The starting design is an antibody Fv modelled against a bacterial HTH gntR-type domain-containing protein. Its heavy chain (HC) lies along one of the target's helices and reaches into a neighboring hydrophobic patch, with the light chain (LC) alongside.

Target: MSYPPLRQQRLADVITERLEAMMLEGSLKPGQRLPPERELAERFGVSRPSLREAIQKLAARGLLTSRQGAAPL

Starting design: VH: QVQLVQSGAEVKKPGASVKVSCRASGYTFLARPISWVRQAPGQGLEWMGWIGPYKGRTDYSQKLQGRVTMTTDTSTNTVYMELRTLQSDDTAVYYCARWNPYMPLGDDSYSMDVWGQGTTVTVSS VL: DVVMTQSPLSLPVTLGQPASISCRSSQSPGDEFGKSFLNWFQQGPGQSPRRLIYKVSNRASGVPDRFSGSGSGTDFTLKISRVEAEDVGVYYCMQENLLSATFGGGTKVEIK

The predicted pose of the binder on its target:
Amino acid sequence: MSYPPLRQQRLADVITERLEAMMLEGSLKPGQRLPPERELAERFGVSRPSLREAIQKLAARGLLTSRQGAAPL
Amino acid sequence: QVQLVQSGAEVKKPGASVKVSCRASGYTFLARPISWVRQAPGQGLEWMGWIGPYKGRTDYSQKLQGRVTMTTDTSTNTVYMELRTLQSDDTAVYYCARWNPYMPLGDDSYSMDVWGQGTTVTVSS
Amino acid sequence: DVVMTQSPLSLPVTLGQPASISCRSSQSPGDEFGKSFLNWFQQGPGQSPRRLIYKVSNRASGVPDRFSGSGSGTDFTLKISRVEAEDVGVYYCMQENLLSATFGGGTKVEIK
């Protein structure tokens, strides 16, 4: 069963905000690698497309570098 | 030490509104959502919704959608829960709790690991 | 919406004896995009709730090892191996995901 695009966008936005909040807190440090996409999606309890959208939004803003790391804070 | 301190008891008439505050200390306020939970006398816990102080994102229980508004004041590390159009069955103790069900990169979940002391709201004519 | 059903609603126990509380989620395996986590809380008389168990089986900091959680799918259990006087109160399960949470109806544990 597929979910409506609006729910996927909401989940992606929440994930984005949670990752940004972790950067503010310092629990996600500059250069720290994120877990692989499948593992991270399982840890958030969300679909991989929702997670991928969040990662792409953060990367587009320069908050994550290519592939596996967080941008420097 | 992490603390959530709530505003004092309130008595309201039907049709009025109530606004309960929850002031956070001892952790990075912007980093963690706050959830609100209420408990009518002799009843169980009822989840009301959450607010993320970083961007002010909210999500409310379907039952309360349209009557509840949650806001923050980041200058005082305080969240507010306002419930409008009060009825007698809104009489309850209202709790705030730190809520973050997922910590994918660090320690385990902090979901409702710290609770406020509760605020009694009585709705009577 | 998710409905969480606890049983029993009231559980009188003798001090030193075990107690077992059941929690069942109405959520079927049709939610392929999200995981839900199951937590347990204890609320003593006149007190705020306190977290006992998170993610089904992990004890929160400071929780005695006489408390244990288990379960999978839609069926979950909280066990107290030997009930002590301070264990009286109401126990709640809570299922949560990234967007929302739902409490069970509660189980009152009391010493008989």

None of these binders has been made or tested, and all structures and binding effects are predictions. Numbering runs sequentially along each chain, and residues without an HC or LC label belong to the target.

HC CDR-H1 meets Ala21 and Glu25, while CDR-H2 faces a charged stretch that includes Arg10, Glu17 and Glu20. In CDR-H3, HC Pro104 and HC Leu105 settle around Met22. LC Leu98 covers Leu11, Val14 and Phe44.

The first variant combines HC G52F and HC Y54M, and it is predicted to bind more tightly than the start. HC Gly52 has no lasting contact, whereas phenylalanine lies across Glu17, Arg18 and Ala21. HC Met54 gives up the tyrosine's hydrogen bond to Glu20, but HC Lys55 gains a salt bridge there. Filling empty space with a ring is a plausible source of the gain, though neither mutation is tried alone. Both carry forward.

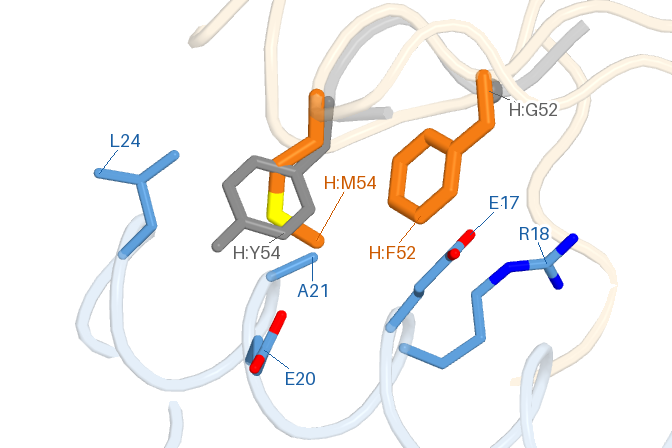
HC G52F and HC Y54M beside Glu17, Arg18, Glu20, Ala21 and Leu24, with old side chains gray, new ones orange and target residues blue. Only one of the repeated predictions is pictured each time, with dashes for its possible hydrogen bonds; only those that persist from model to model count as bonds in the text.

For HC K55E with HC P104L, the prediction is that binding goes down. The lysine's salt bridge to Glu20 gives way to a negative charge beside both Glu17 and Glu20, which probably repels them. HC Leu104 touches Met22 but lacks the proline's backbone hydrogen bond to Arg43 and its contact with Phe44. Neither is kept.

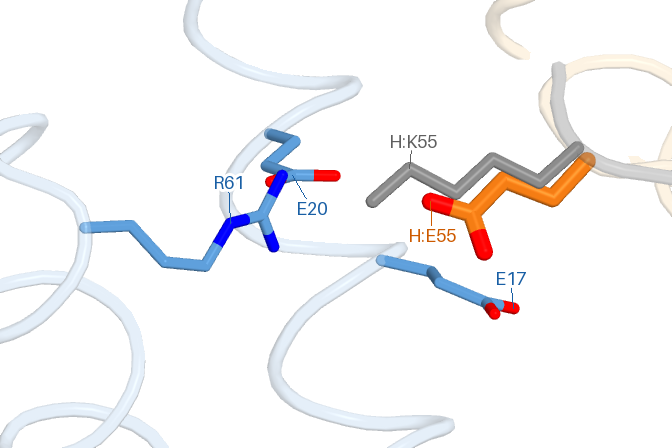
HC K55E with Glu17, Glu20 and Arg61.

Once HC T28I, HC A31G and HC G106I are in the sequence, expected affinity is about the same. HC Ile28 extends to Glu25 and HC Ile106 finds Ser27, but HC Gly31 only grazes the surface that alanine covered. Small gains and losses may cancel, and the best design so far stands.

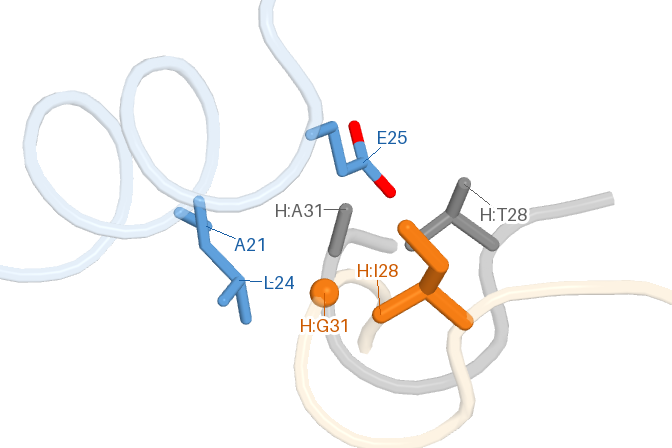
HC T28I and HC A31G near Ala21, Leu24 and Glu25.

Placed in that design, HC F52L and HC R57G appear unfavorable to predicted binding. Leucine reaches Glu17 but leaves Arg18 and Ala21, and glycine removes the arginine's salt bridge to Glu17. Either the lost coverage or the lost charge pairing could be responsible. Both mutations are dropped.

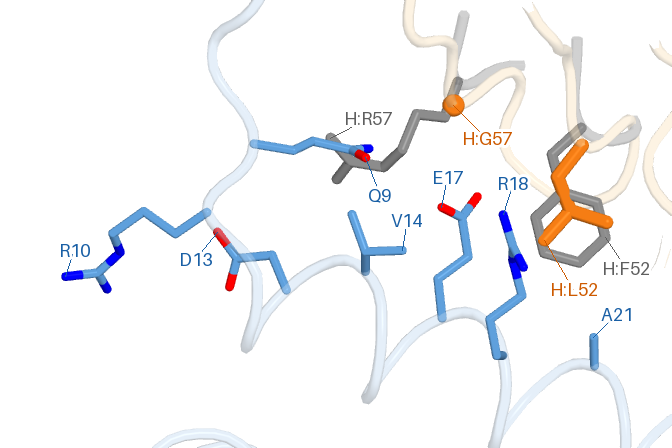
HC F52L and HC R57G along the stretch containing Arg10, Asp13, Glu17, Arg18 and Ala21.

Next come HC M54Y and LC F33D, and computed affinity improves. The restored tyrosine, now alongside HC Phe52, spans Glu17, Glu20, Ala21 and Leu24 and hydrogen bonds to Glu20 again. LC Phe33 rested against Arg7, while aspartate instead hydrogen bonds to Ser47 and Ser50. Each new side chain seems suited to its polar partners, and the pair becomes part of the best design so far.

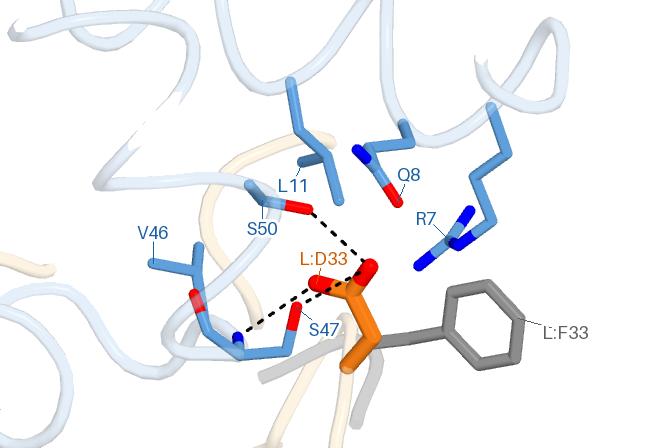
LC F33D among Arg7, Ser47 and Ser50.

A variant with LC D33S and LC G34H is expected to bind on par with the best design so far. Serine loses the aspartate's hydrogen bonds and merely brushes Ser47, and histidine, like the glycine before it, makes only glancing contact. This suggests that the bonds from LC Asp33 are not essential. Neither mutation is adopted.

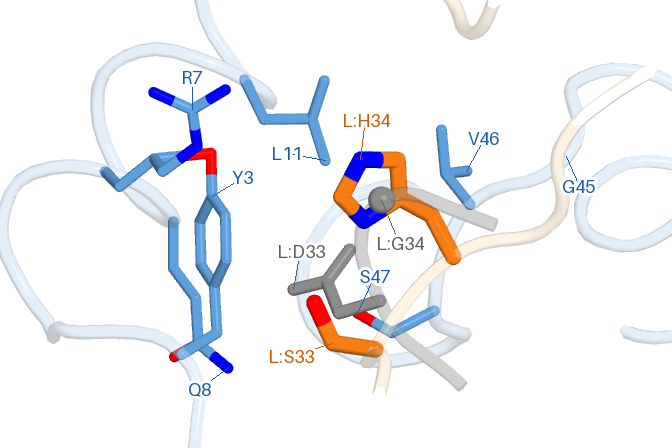
LC D33S and LC G34H near Arg7, Gly45, Val46 and Ser47.

With HC T28E and LC K35L, the modelled result is weaker binding. HC Glu28 still touches Glu25, but now sets one acid against another. LC Leu35 adds contact with Glu42 while losing the backbone hydrogen bond to Gly45, and HC Asn100 lets go of Arg18. The added contact may not make up for the polar losses, and the variant is set aside.

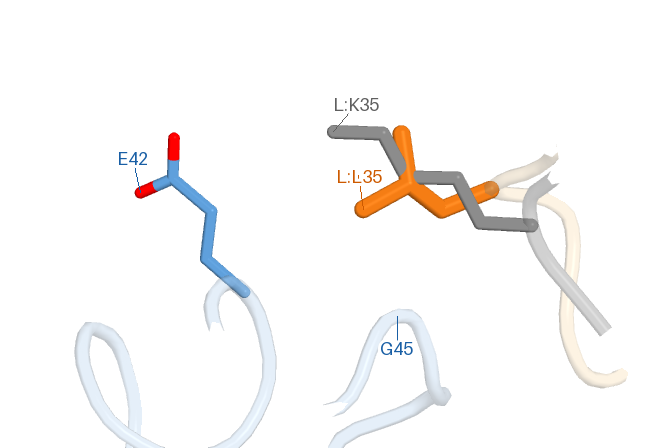
LC K35L next to Glu42 and Gly45.

After HC P33Y and HC P104L go in, affinity is predicted to be lower. HC Tyr33 touches Arg18 just as proline did, and HC Leu104 shifts from Met22 toward Pro35 and Leu40. The contacts offer little explanation, although replacing prolines could loosen the loops. Both prolines stay.

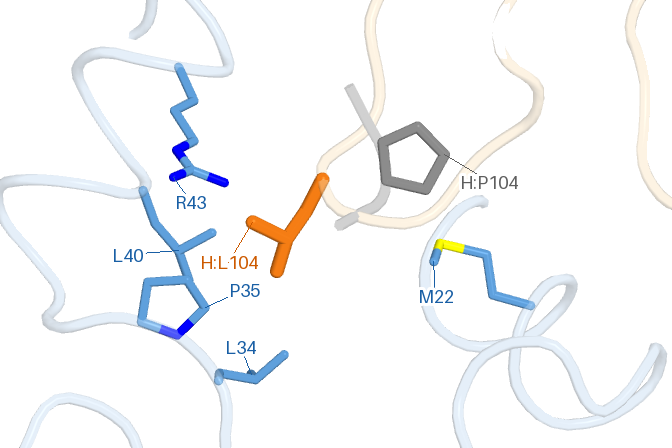
HC P104L with Met22, Pro35, Leu40 and Arg43.

Together, HC Y54R, LC K35I and LC K55D look highly unfavorable to predicted binding. The complex cannot be modelled reliably, so there are no new contacts to interpret. The mutations replace the broadly engaged HC Tyr54, LC Lys35 beside Gly45, and LC Lys55, which had no stable contact. The cause remains unclear, and none is retained.

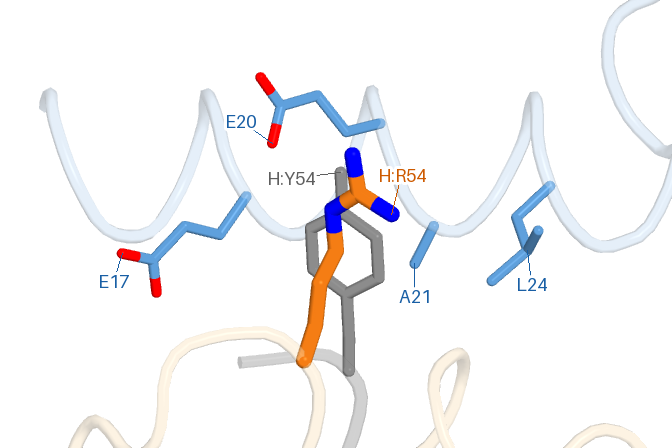
HC Y54R with Glu17, Glu20, Ala21 and Leu24.

With HC L30Y, HC N100Y and LC G34D, predicted affinity improves. HC Tyr30 keeps the leucine's contact with Leu24 and adds hydrogen bonds to the backbone of Leu24 and Glu25. HC Tyr100 preserves the asparagine's hydrogen bond to Arg18 while also lying against that residue. LC Asp34 turns a marginal contact into a salt bridge with Arg7. Nearby, HC Tyr102 and HC Gly106 gain backbone hydrogen bonds to Arg18 and Arg43, respectively. The credit cannot be divided, and all three mutations carry forward.

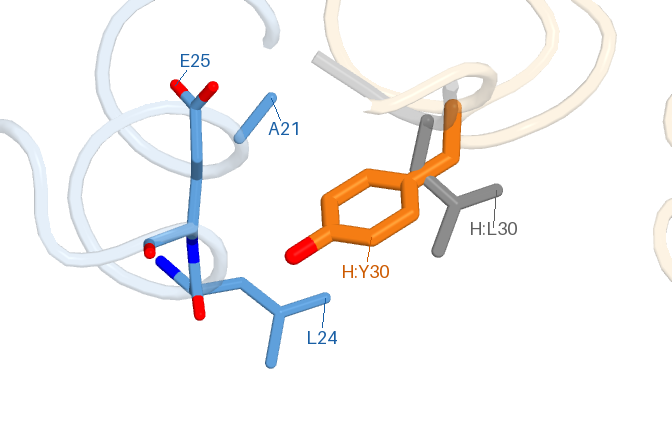
HC L30Y beside Ala21, Leu24 and Glu25.

The variant carrying HC Y54R, HC P104L and LC N97G is predicted to bind far more weakly than the best design so far. HC Arg54 forms a salt bridge with Glu20 but loses the tyrosine's contacts with Glu17 and Ala21. HC Leu104 trades Phe44 for Leu28 and Pro35, while LC Asn97 had little contact to lose. Both variants containing HC Arg54 fare very poorly, hinting that charge pairing cannot replace the ring, though other mutations accompany it each time. Nothing is kept.

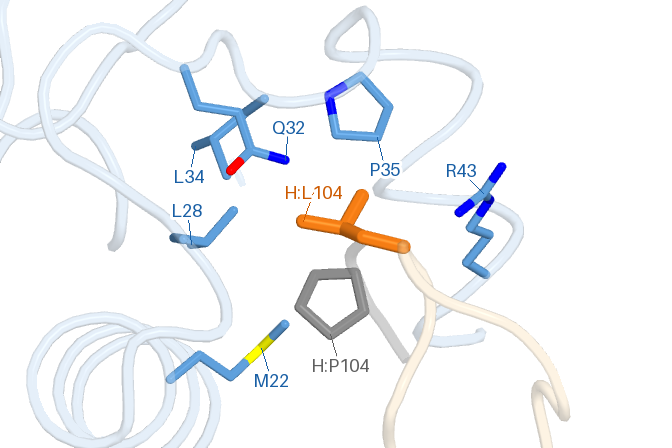
HC P104L near Met22, Leu28, Pro35 and Arg43, with the old binder laid onto the new pose.

For HC D59E, HC Y100I and LC D33N, predicted binding is essentially flat. HC Glu59 maintains the salt bridge to Arg10. HC Ile100 loses the tyrosine's hold on Arg18, and LC Asn33 loses the hydrogen bond to Ser47. Those contacts seem dispensable here, unless small gains elsewhere offset them. The best design so far is unchanged.

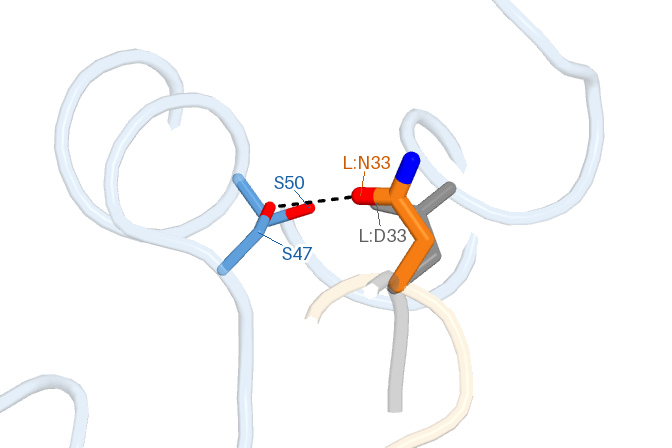
LC D33N beside Ser47 and Ser50.

Once HC Y30L and LC L98P are introduced, expected affinity falls. Returning to HC Leu30 removes the hydrogen bonds to the target's backbone. LC Pro98 touches only Leu11, where leucine also covered Val14, Ile15 and Phe44. Proline probably lacks the reach for this hydrophobic patch, but either mutation could explain the decline. Both are discarded.

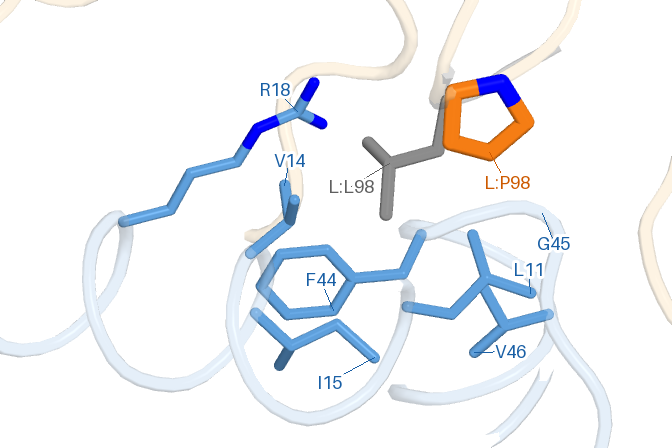
LC L98P with Leu11, Val14, Ile15 and Phe44.

The combination of HC Y54I, HC T58Q and LC E32Q seems unfavorable in the prediction. Isoleucine stays against Glu20 and Ala21, but it lacks a hydroxyl to bond with Glu20 and misses Glu17 and Leu24. HC Gln58 loses the threonine's backbone hydrogen bond to Arg10, while LC position 32 remains peripheral. The HC losses are the likelier cause, and the variant goes no further.

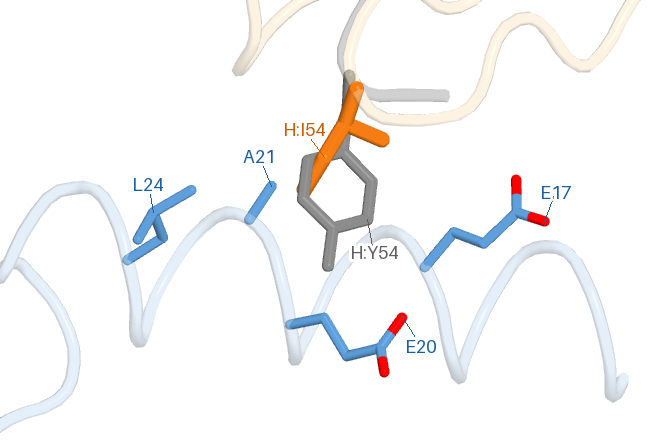
HC Y54I against Glu17, Glu20, Ala21 and Leu24.

With HC Y102T, HC P104R and LC D33N, computed affinity worsens. HC Tyr102 lay along Arg43, Phe44 and Gly45 and bonded to Arg18, whereas threonine hardly reaches the target. HC Arg104 finds no lasting partner, plausibly because a charge suits Met22 and Phe44 poorly. LC Asn33 keeps the hydrogen bond to Ser47 this time, pointing to CDR-H3 as the problem. None carries forward.

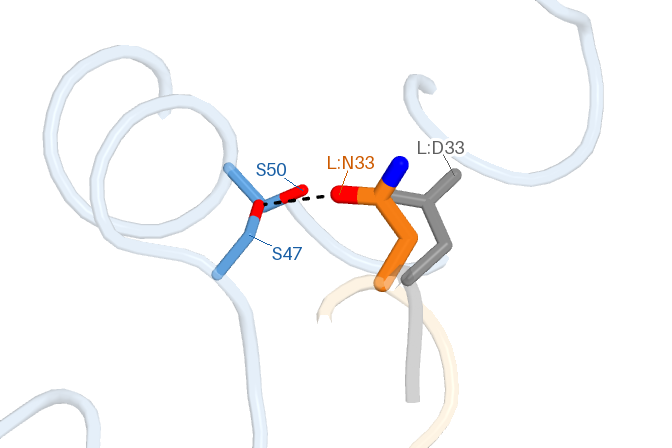
LC D33N with Ser47 and Ser50.

A variant with HC Y100N and HC L105G is expected to bind more loosely than the best design so far. Asparagine fails to hold Arg18, and glycine abandons the leucine's contacts with Met22 and Pro35. Since an earlier variant lost the Arg18 contact from HC position 100 at no clear cost, the missing leucine is the stronger suspect. Neither mutation is kept.

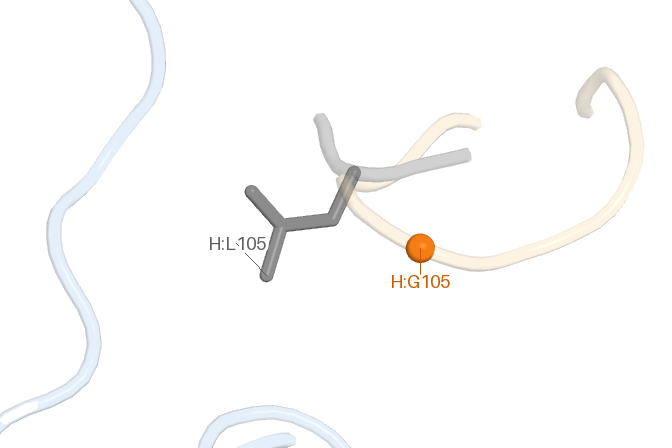
HC L105G, with the old binder laid onto the new pose and no target residue close enough to draw.

The best design overall differs from the start by HC L30Y, HC G52F, HC N100Y, LC F33D and LC G34D, with HC position 54 back at its original tyrosine. It is predicted to bind far better than the starting design, and its interface is modelled with confidence.

Final design: VH: QVQLVQSGAEVKKPGASVKVSCRASGYTFYARPISWVRQAPGQGLEWMGWIFPYKGRTDYSQKLQGRVTMTTDTSTNTVYMELRTLQSDDTAVYYCARWYPYMPLGDDSYSMDVWGQGTTVTVSS VL: DVVMTQSPLSLPVTLGQPASISCRSSQSPGDEDDKSFLNWFQQGPGQSPRRLIYKVSNRASGVPDRFSGSGSGTDFTLKISRVEAEDVGVYYCMQENLLSATFGGGTKVEIK

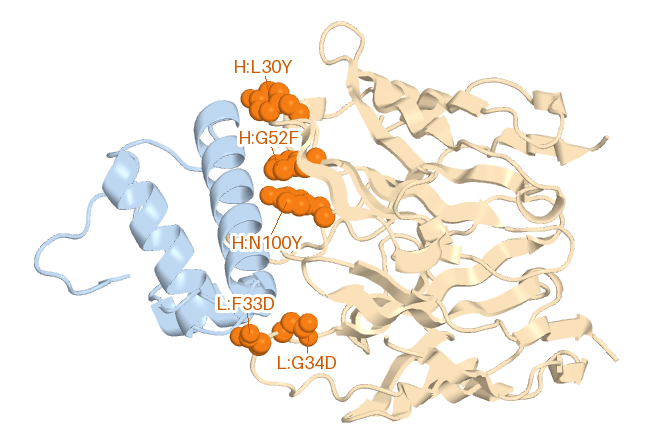
The final complex, with the target pale blue, the binder pale orange and side chains that differ from the start as orange spheres.

Because mutations always arrived in groups, what this target wants has to be inferred from patterns. The predictions favor aromatic side chains along the helix from Glu17 to Glu25: phenylalanine at HC 52, and tyrosines at HC 30 and HC 54, which pair broad contact with hydrogen bonding. They also favor nonpolar coverage, with HC Pro104 and HC Leu105 around Met22, HC Tyr102 against Phe44, and LC Leu98 over Leu11, Val14 and Ile15.

Around those patches, the favored charges complement the target's. HC Lys55 and HC Arg57 face Glu20 and Glu17, an acid at HC 59 faces Arg10, and LC Asp34 faces Arg7. HC 100 and LC 33 appear more forgiving. The predictions argue against acids beside Glu17, Glu20 or Glu25, arginine at HC 54, replacing HC Pro104, and shrinking the side chains that cover the hydrophobic surface.